Scientist: What is the target?

Colleague: A TrmB family transcriptional regulator from Halococcus hamelinensis, possibly just one domain of it. The site is a largely hydrophobic patch of strands, a helix and nearby loops.

Scientist: The target sequence is: MLEFIDETEDELVYMTVDELLTDTHLDHLERAAERGVDIHLAGISEAVQERIRERIPGLTVFETLWDWEKVSAGSVLLTDEQTALVSVLLPESGTSNGTEETAIWGSGEHNSLVVVLRAIFT

Our 79-residue starting minibinder is: HNVYYTVDIFIKKDGTIIFIVYVHDKKGTIKPIIFIYDKNGKLLLERAEKGLTKKIIKHAYAQTKILADLLVNHMKRHQ

A model of the two together, with the target as the first chain:
């Protein structure tokens, strides 16, 4: 996730939940905004949106058609219209204090995942 | 758990959504899992290649469910 944010040159579309949007993610998003990347963020609570706008003033928050929090416990990232990542937050069985994050990714303008996510966000 | 996932997505004219999730292990072996959803996001079929763990299948299912919900919502907007 963080590496894809760092590699973004032009546009970043990010749909996530409050629990997955850590201070580390915000640091990487802020640096992307400083590089001139257009950032579009969705799925987070109104309180978190206000905090992010104060920290990253040029960031665009957009609304989703459904309650992302109720339907999904994961995130979706589309960068430069070419790279797509879908990740999920699953409870890890065993003794771990954290949750396991895994992802499906694809790259290229004709990649099935990229094409689908571009269509959904446009 | 040293695997990563890629996916092919096919959308039929009747709204059926087909995911072929490719599980890549570190030896370079690729094993598919097939998920088929109806136009309302209901899972119709899950078929996994032999030798995949329940945890890997659960992870793939969770990711395709997210995508299926996004696609179903998108298709409803563009009837």
């Amino acid at each position: 996730m963080l590496e894809f944010i760092d590699e973004t040159e032009d546009e970043l579309v990010y749909m996530t939940v409050d629990e997955l949007l850590t201070d580390t993610h915000l640091d990487h998003l802020e640096r992307a905004a400083e590089r001139g990347v257009d950032i579009h963020l969705a799925g987070i609570s109104e309180a978190v949106q206000e905090r992010i706008r104060e920290r990253i003033p040029g960031l665009t928050v957009f609304e989703t058609l459904w309650d992302w929090e109720k339907v999904s416990a994961g995130s979706v990232l589309l960068t430069d219209e070419q790279t797509a990542l879908v990740s999920v937050l699953l409870p890890e069985s065993g003794t771990s204090n954290g949750t396991e994050e895994t992802a499906i990714w694809g790259s290229g303008e004709h990649n099935s995942l990229v094409v689908v996510l571009r269509a959904i966000f446009t | 758990h040293n695997v990563y996932y890629t996916v092919d997505i096919f959308i039929k004219k009747d709204g059926t959504i087909i995911f072929i999730v490719y599980v890549h292990d570190k030896k370079g072996t690729i094993k598919p899992i097939i998920f088929i959803y109806d136009k309302n996001g209901k899972l119709l079929l899950e078929r996994a290649e032999k030798g995949l763990t329940k945890k890997i299948i659960k992870h793939a299912y969770a990711q395709t469910k997210i995508l299926a919900d996004l696609l179903v919502n998108h298709m409803k907007r563009h009837q």

How do they meet?

Colleague: The binder's first strand pairs with the target's backbone at Trp105, while its helix runs from target Glu100 across Val88 and Val86 to Trp66 and Ile120. Every structure here is modeled, and every statement about binding is a prediction from those models, not a measurement. Each round is compared with the best design so far, the reference.

Scientist: What does Y5F/L71V do?

Colleague: Predicted binding is unchanged. On the binder's first strand, Phe5 keeps the pairing with target Trp105 and adds one with Ala103, while Val71 in the helix only grazes target Val116 and Ile120. The starting design remains the reference.

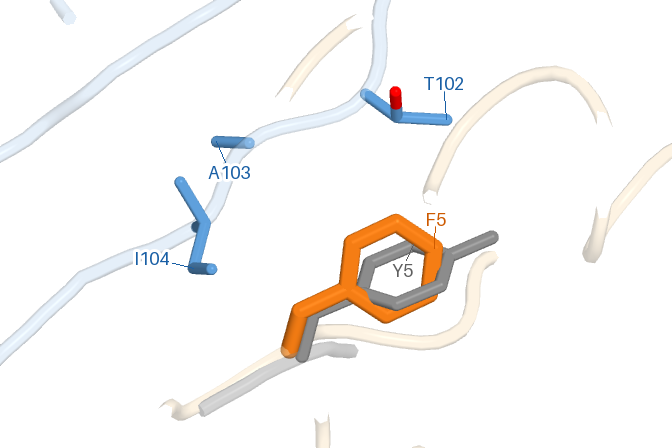
Y5F beside target Thr102, Ala103 and Ile104, with the old side chain gray, the new one orange and target residues blue. Dashes in these pictures mark polar contacts in a single prediction; the text follows the consensus of the predictions, so the two can differ.

Scientist: And Q63S/L70F, in the helix?

Colleague: The calculation has no real preference, so neither stays. Ser63 loses glutamine's hydrogen bonds to target Thr102 and most of its packing, while Phe70 additionally reaches target Met15 and Val76. The effects may cancel.

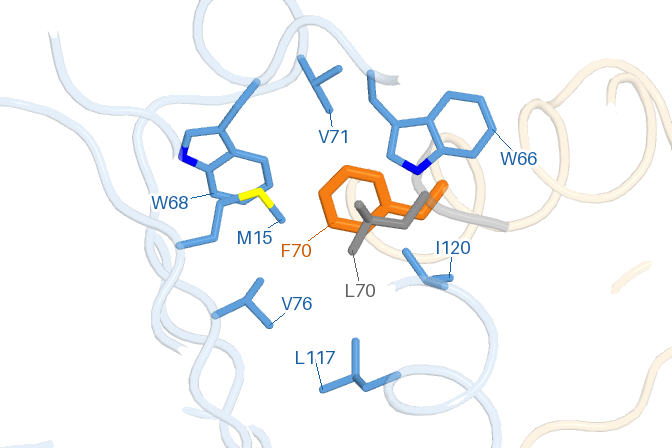
L70F among target Met15, Trp66, Trp68, Val76 and Ile120.

Scientist: D25Y, on the second strand?

Colleague: Predicted binding is about the same, and the reference stands. Neither side chain makes steady contact with the target.

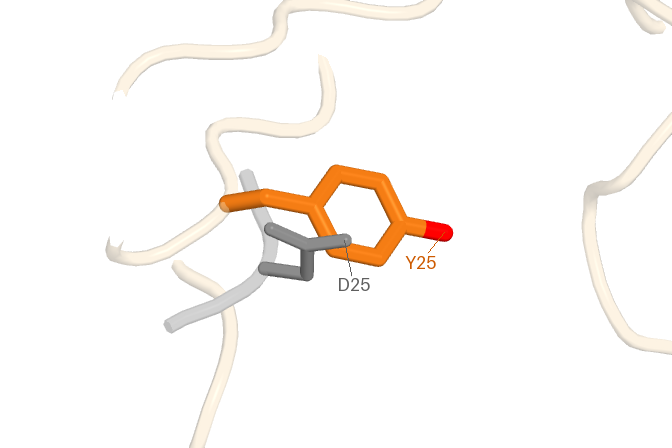
D25Y, with no target residue close enough to draw.

Scientist: What about K58R/I66Y?

Colleague: This is expected to be a stronger binder and becomes the reference. Lys58 had no steady partner, but Arg58 packs against target Leu90, hydrogen-bonds to Pro91's backbone and forms a salt bridge with Glu100. Tyr66 keeps isoleucine's contacts and extends to target Val71, Ser72, Gly74 and Val76. Both larger side chains seem to use available room, though their contributions can't be separated.

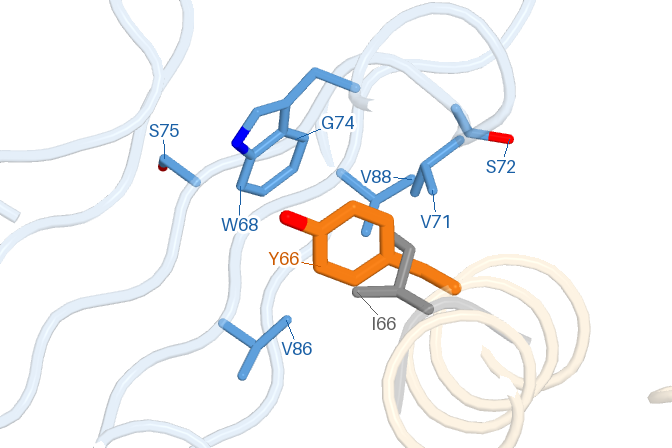
I66Y near target Trp68, Val71, Gly74, Val86 and Val88.

Scientist: Y5F/I9L?

Colleague: Predicted binding is sharply reduced, with no reliable placement of the binder, so both are dropped. Ile9 sat against target Ser112, Leu113 and Val116. Since Y5F was tolerated earlier, leucine's different branching is the likelier problem.

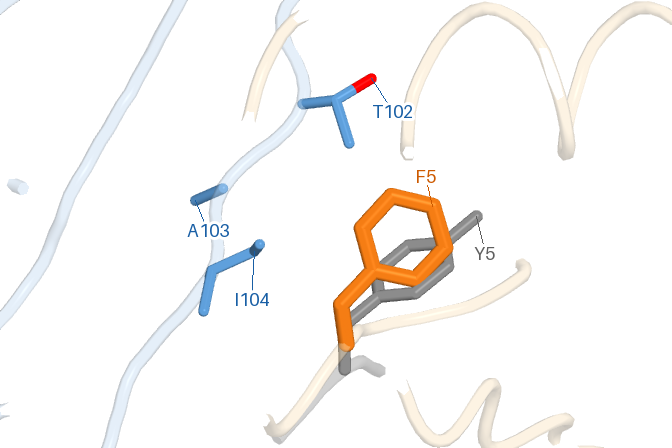
Y5F next to target Thr102, Ala103 and Ile104.

Scientist: How does D8Y/L71W fare?

Colleague: It is disfavored by the calculation and set aside. Strand position 8 still only brushes target Ser112, and Trp71 meets target Val116 and Ile120 as leucine did. The extra bulk finds no new partners, but the contacts don't explain the decline.

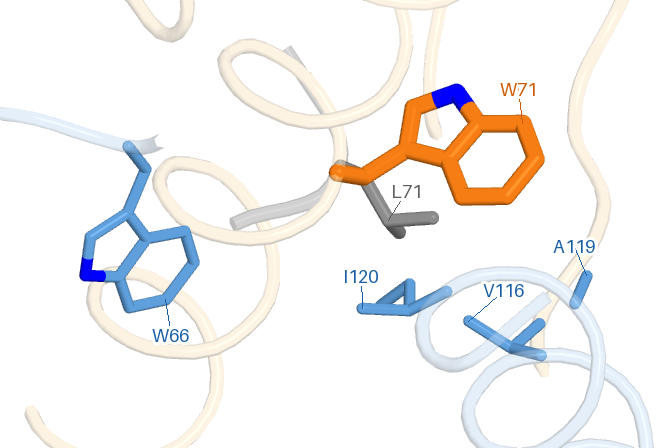
L71W with target Trp66, Val116, Ala119 and Ile120.

Scientist: H74Y, late in the helix?

Colleague: Predicted binding is unchanged, so His74 stays. Tyrosine keeps the contact with target Ile120 and trades Trp66 for Ala119, apparently an even exchange.

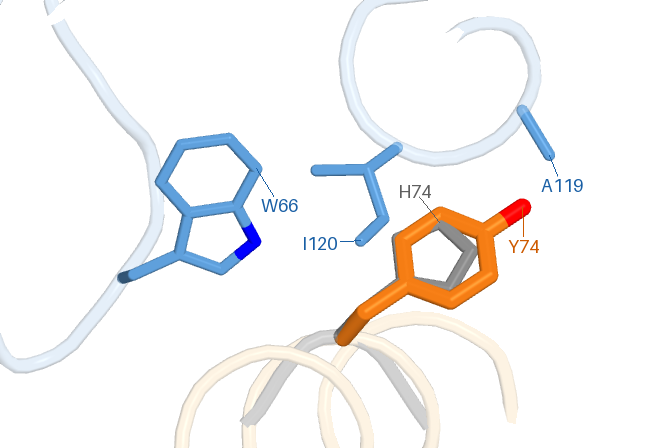
H74Y beside target Trp66, Ala119 and Ile120.

Scientist: And Q63Y/H74Y?

Colleague: That is expected to be a much weaker binder and isn't kept. Tyr63 adds packing against target Val88 and bonds to the backbone of Thr102 and Ala103, but binder Arg58 loses its salt bridge and hydrogen bond, and Val7 its bond to target Ser112. H74Y alone was neutral, so the ring at 63 probably pushes the interface out of position.

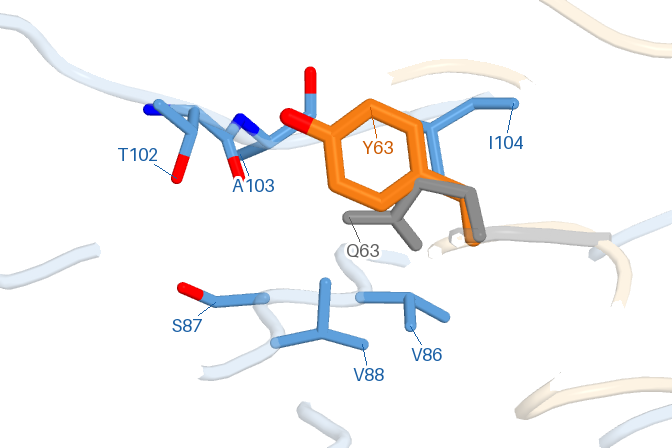
Q63Y near target Val86, Val88, Thr102, Ala103 and Ile104.

Scientist: Y4S, on the first strand?

Colleague: Predicted binding is improved, making this the reference. Tyr4 rested against target Trp105, which serine hardly reaches. Losing a contact doesn't explain a gain, though a smaller side chain might let the strand settle more easily.

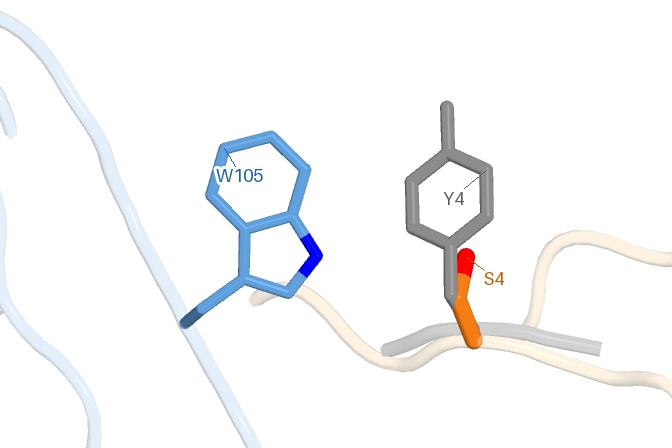
Y4S beside target Trp105.

Scientist: What happens with K55V/L70H?

Colleague: The calculation strongly disfavors it and finds no dependable complex, so the reference holds. Valine cannot make Lys55's salt bridge to target Glu100, and polar histidine replaces a leucine lying against target Met15 and Trp66. Either could be responsible.

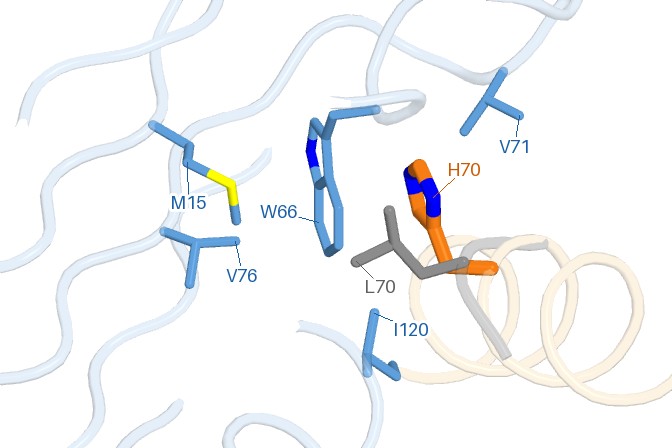
L70H among target Met15, Trp66, Val71, Val76 and Ile120.

Scientist: I9V/Y66F?

Colleague: Predicted binding is reduced, and we keep neither. Val9 retains its backbone bond to target Ser112 but no longer packs against that residue or Leu113. Phe66 still packs broadly, yet lacks the hydroxyl that bonded to target Gly74's backbone. Both small deletions plausibly matter.

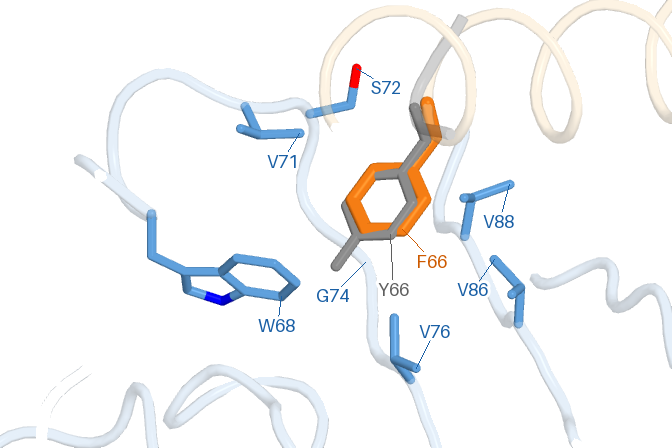
Y66F near target Trp68, Gly74, Val76, Val86 and Val88.

Scientist: And V7I?

Colleague: A much weaker binder is expected, so Val7 stays. Ile7 still touches target Ile104 but loses Leu113 and the Ser112 bond. Binder Tyr5 and Ile9 also lose their backbone bonds, suggesting that one extra carbon unseats the strand.

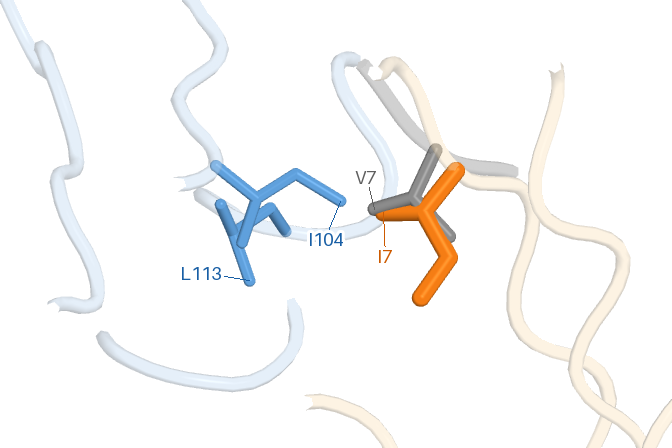
V7I with target Ile104 and Leu113.

Scientist: What about I9P?

Colleague: It is heavily disfavored by the calculation and discarded, with no trustworthy bound arrangement. Proline lacks a backbone NH and restricts the strand's shape, which could disrupt both Ile9's bond to target Ser112 and its packing.

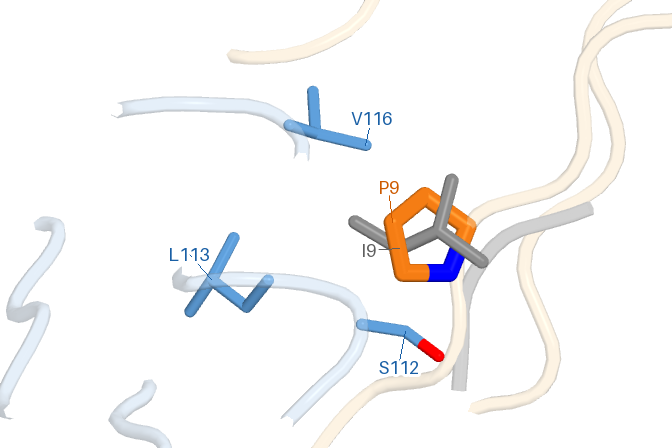
I9P beside target Ser112, Leu113 and Val116.

Scientist: T6G/L67Y?

Colleague: Predicted binding is greatly reduced and the model cannot place the binder convincingly, so the reference stands. Thr6 lay against target Trp105, and Leu67 against target Val86 and Leu113. Glycine may loosen the strand, or tyrosine may crowd the helix's hydrophobic seat.

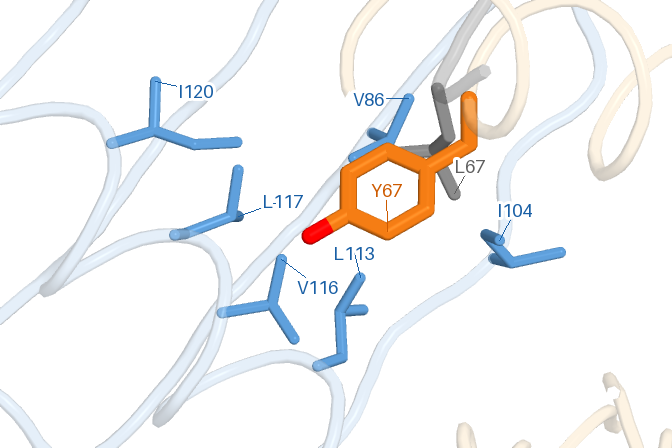
L67Y among target Val86, Ile104, Leu113, Val116, Leu117 and Ile120.

Scientist: And I9S?

Colleague: This is expected to be a far weaker binder, again without a credible complex, so Ile9 remains. Small, polar serine presumably cannot cover target Leu113 and Val116. With the leucine, valine and proline results, that suggests both shape and hydrophobicity count here.

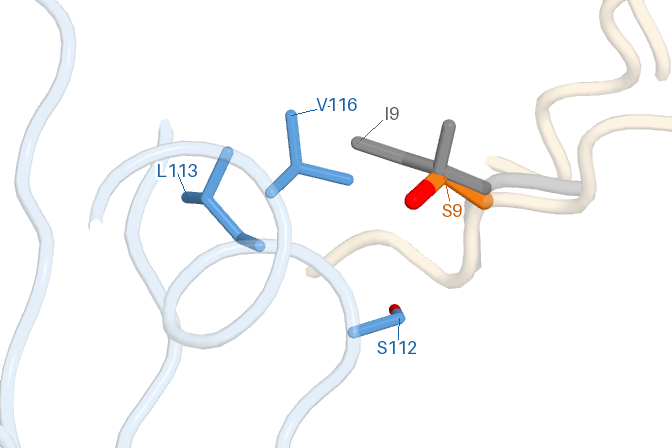
I9S near target Ser112, Leu113 and Val116.

Scientist: How about Q63L/H74Y?

Colleague: The pair is favored by the calculation and becomes the reference. Leu63 gives up glutamine's hydrogen bonds and packs against target Val88, Thr102, Ala103 and Ile104, a mostly nonpolar setting. Tyr74 now hydrogen-bonds to target Ala119's backbone. H74Y's earlier neutrality points toward leucine, but that bond is new, so both may help.

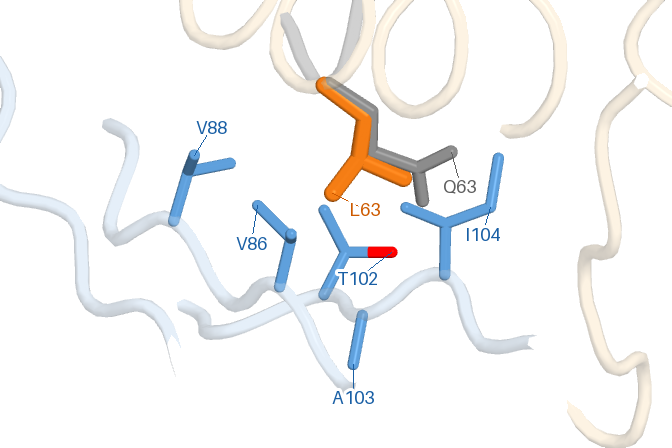
Q63L among target Val86, Val88, Thr102, Ala103 and Ile104.

Scientist: L63M/Y66I?

Colleague: Predicted binding is reduced substantially, and both are dropped. Met63 keeps leucine's partners and adds target Val86, but Ile66 loses target Trp68, Val76, Val88 and the Gly74 hydrogen bond. Binder Arg58 also lets go of target Leu90 and Pro91. The missing ring looks the likelier cause, though methionine isn't cleared.

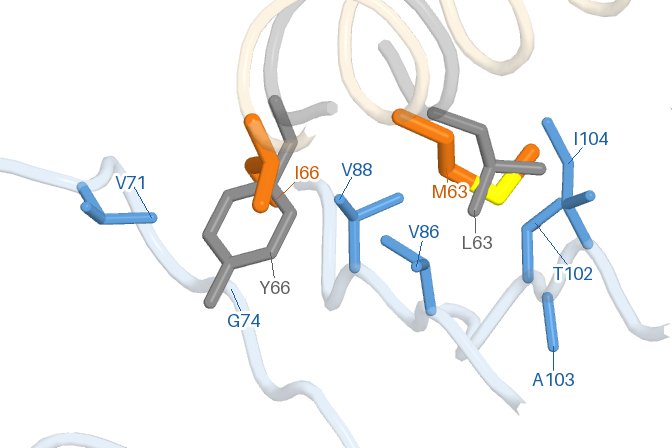
L63M/Y66I with target Gly74, Val86, Val88, Thr102 and Ile104.

Scientist: N2P/V7P?

Colleague: We expect a weaker binder and retain the reference. Pro2, in the opening loop, only skims the target. Pro7 loses target Leu113, and binder Tyr5 stops pairing with target Trp105, consistent with proline distorting the strand.

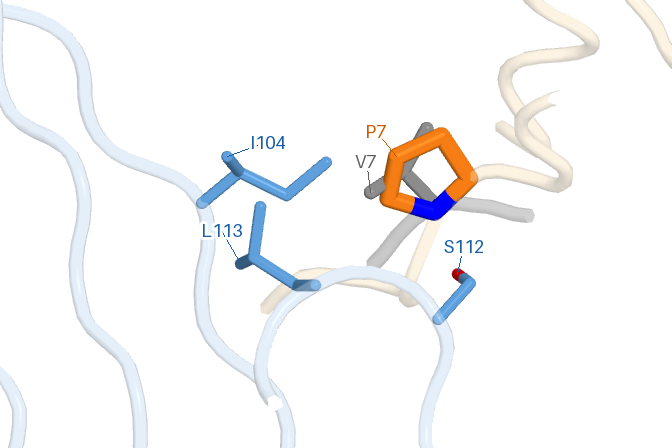
V7P beside target Ile104, Ser112 and Leu113.

Scientist: And K27D/A60S?

Colleague: The calculation disfavors it, so it isn't adopted. Neither loop position 27 nor helix position 60 steadily touches the target, before or after. Yet the first strand loses backbone bonds at Tyr5 and Val7, so the effect may be indirect; the contacts don't show how.

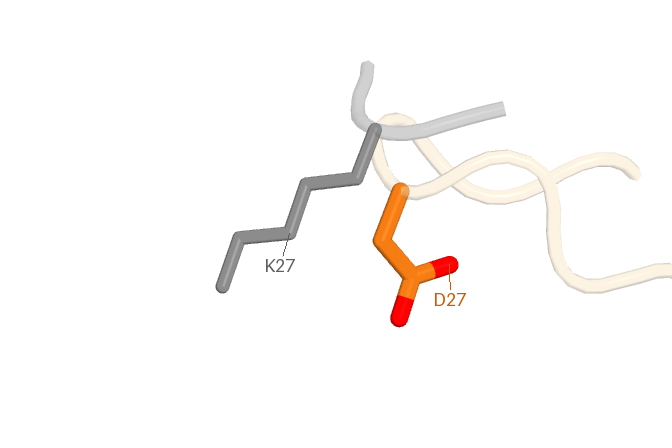
K27D, with no target residue near enough to show.

Scientist: Which design is best overall?

Colleague: The one carrying Y4S/K58R/Q63L/I66Y/H74Y. It is expected to be a much stronger binder than the start, and its interface is modeled with confidence.

Its sequence is: HNVSYTVDIFIKKDGTIIFIVYVHDKKGTIKPIIFIYDKNGKLLLERAEKGLTKKIIRHAYALTKYLADLLVNYMKRHQ

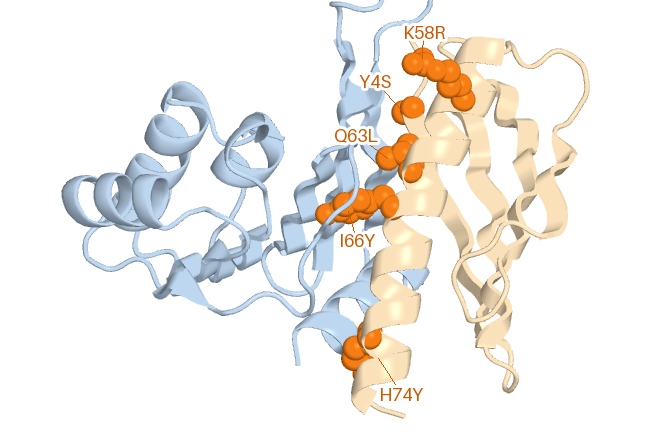
The final complex, with the target pale blue, the binder pale orange and side chains differing from the start as orange spheres.

Scientist: So what does this target want from a binder?

Colleague: The predictions favor a closely fitted strand beside a largely hydrophobic helix face. On the strand, that means backbone pairing from position 5 to target Trp105, serine over tyrosine at 4, and Val7 and Ile9 against target Leu113.

On the helix, they favor Lys55 and Arg58 by target Glu100, leucine at 63 and 67, and Tyr66 packing on the target's valines while bonding to Gly74. Nonpolar side chains suit 70 and 71, and Tyr74 can reach target Ala119. Several of these preferences rest on paired swaps.

They argue against tyrosine at 63, proline or glycine in the first strand, and even conservative changes at 7 or 9. More contacts at one residue are not predicted to help if the rest of the interface slips.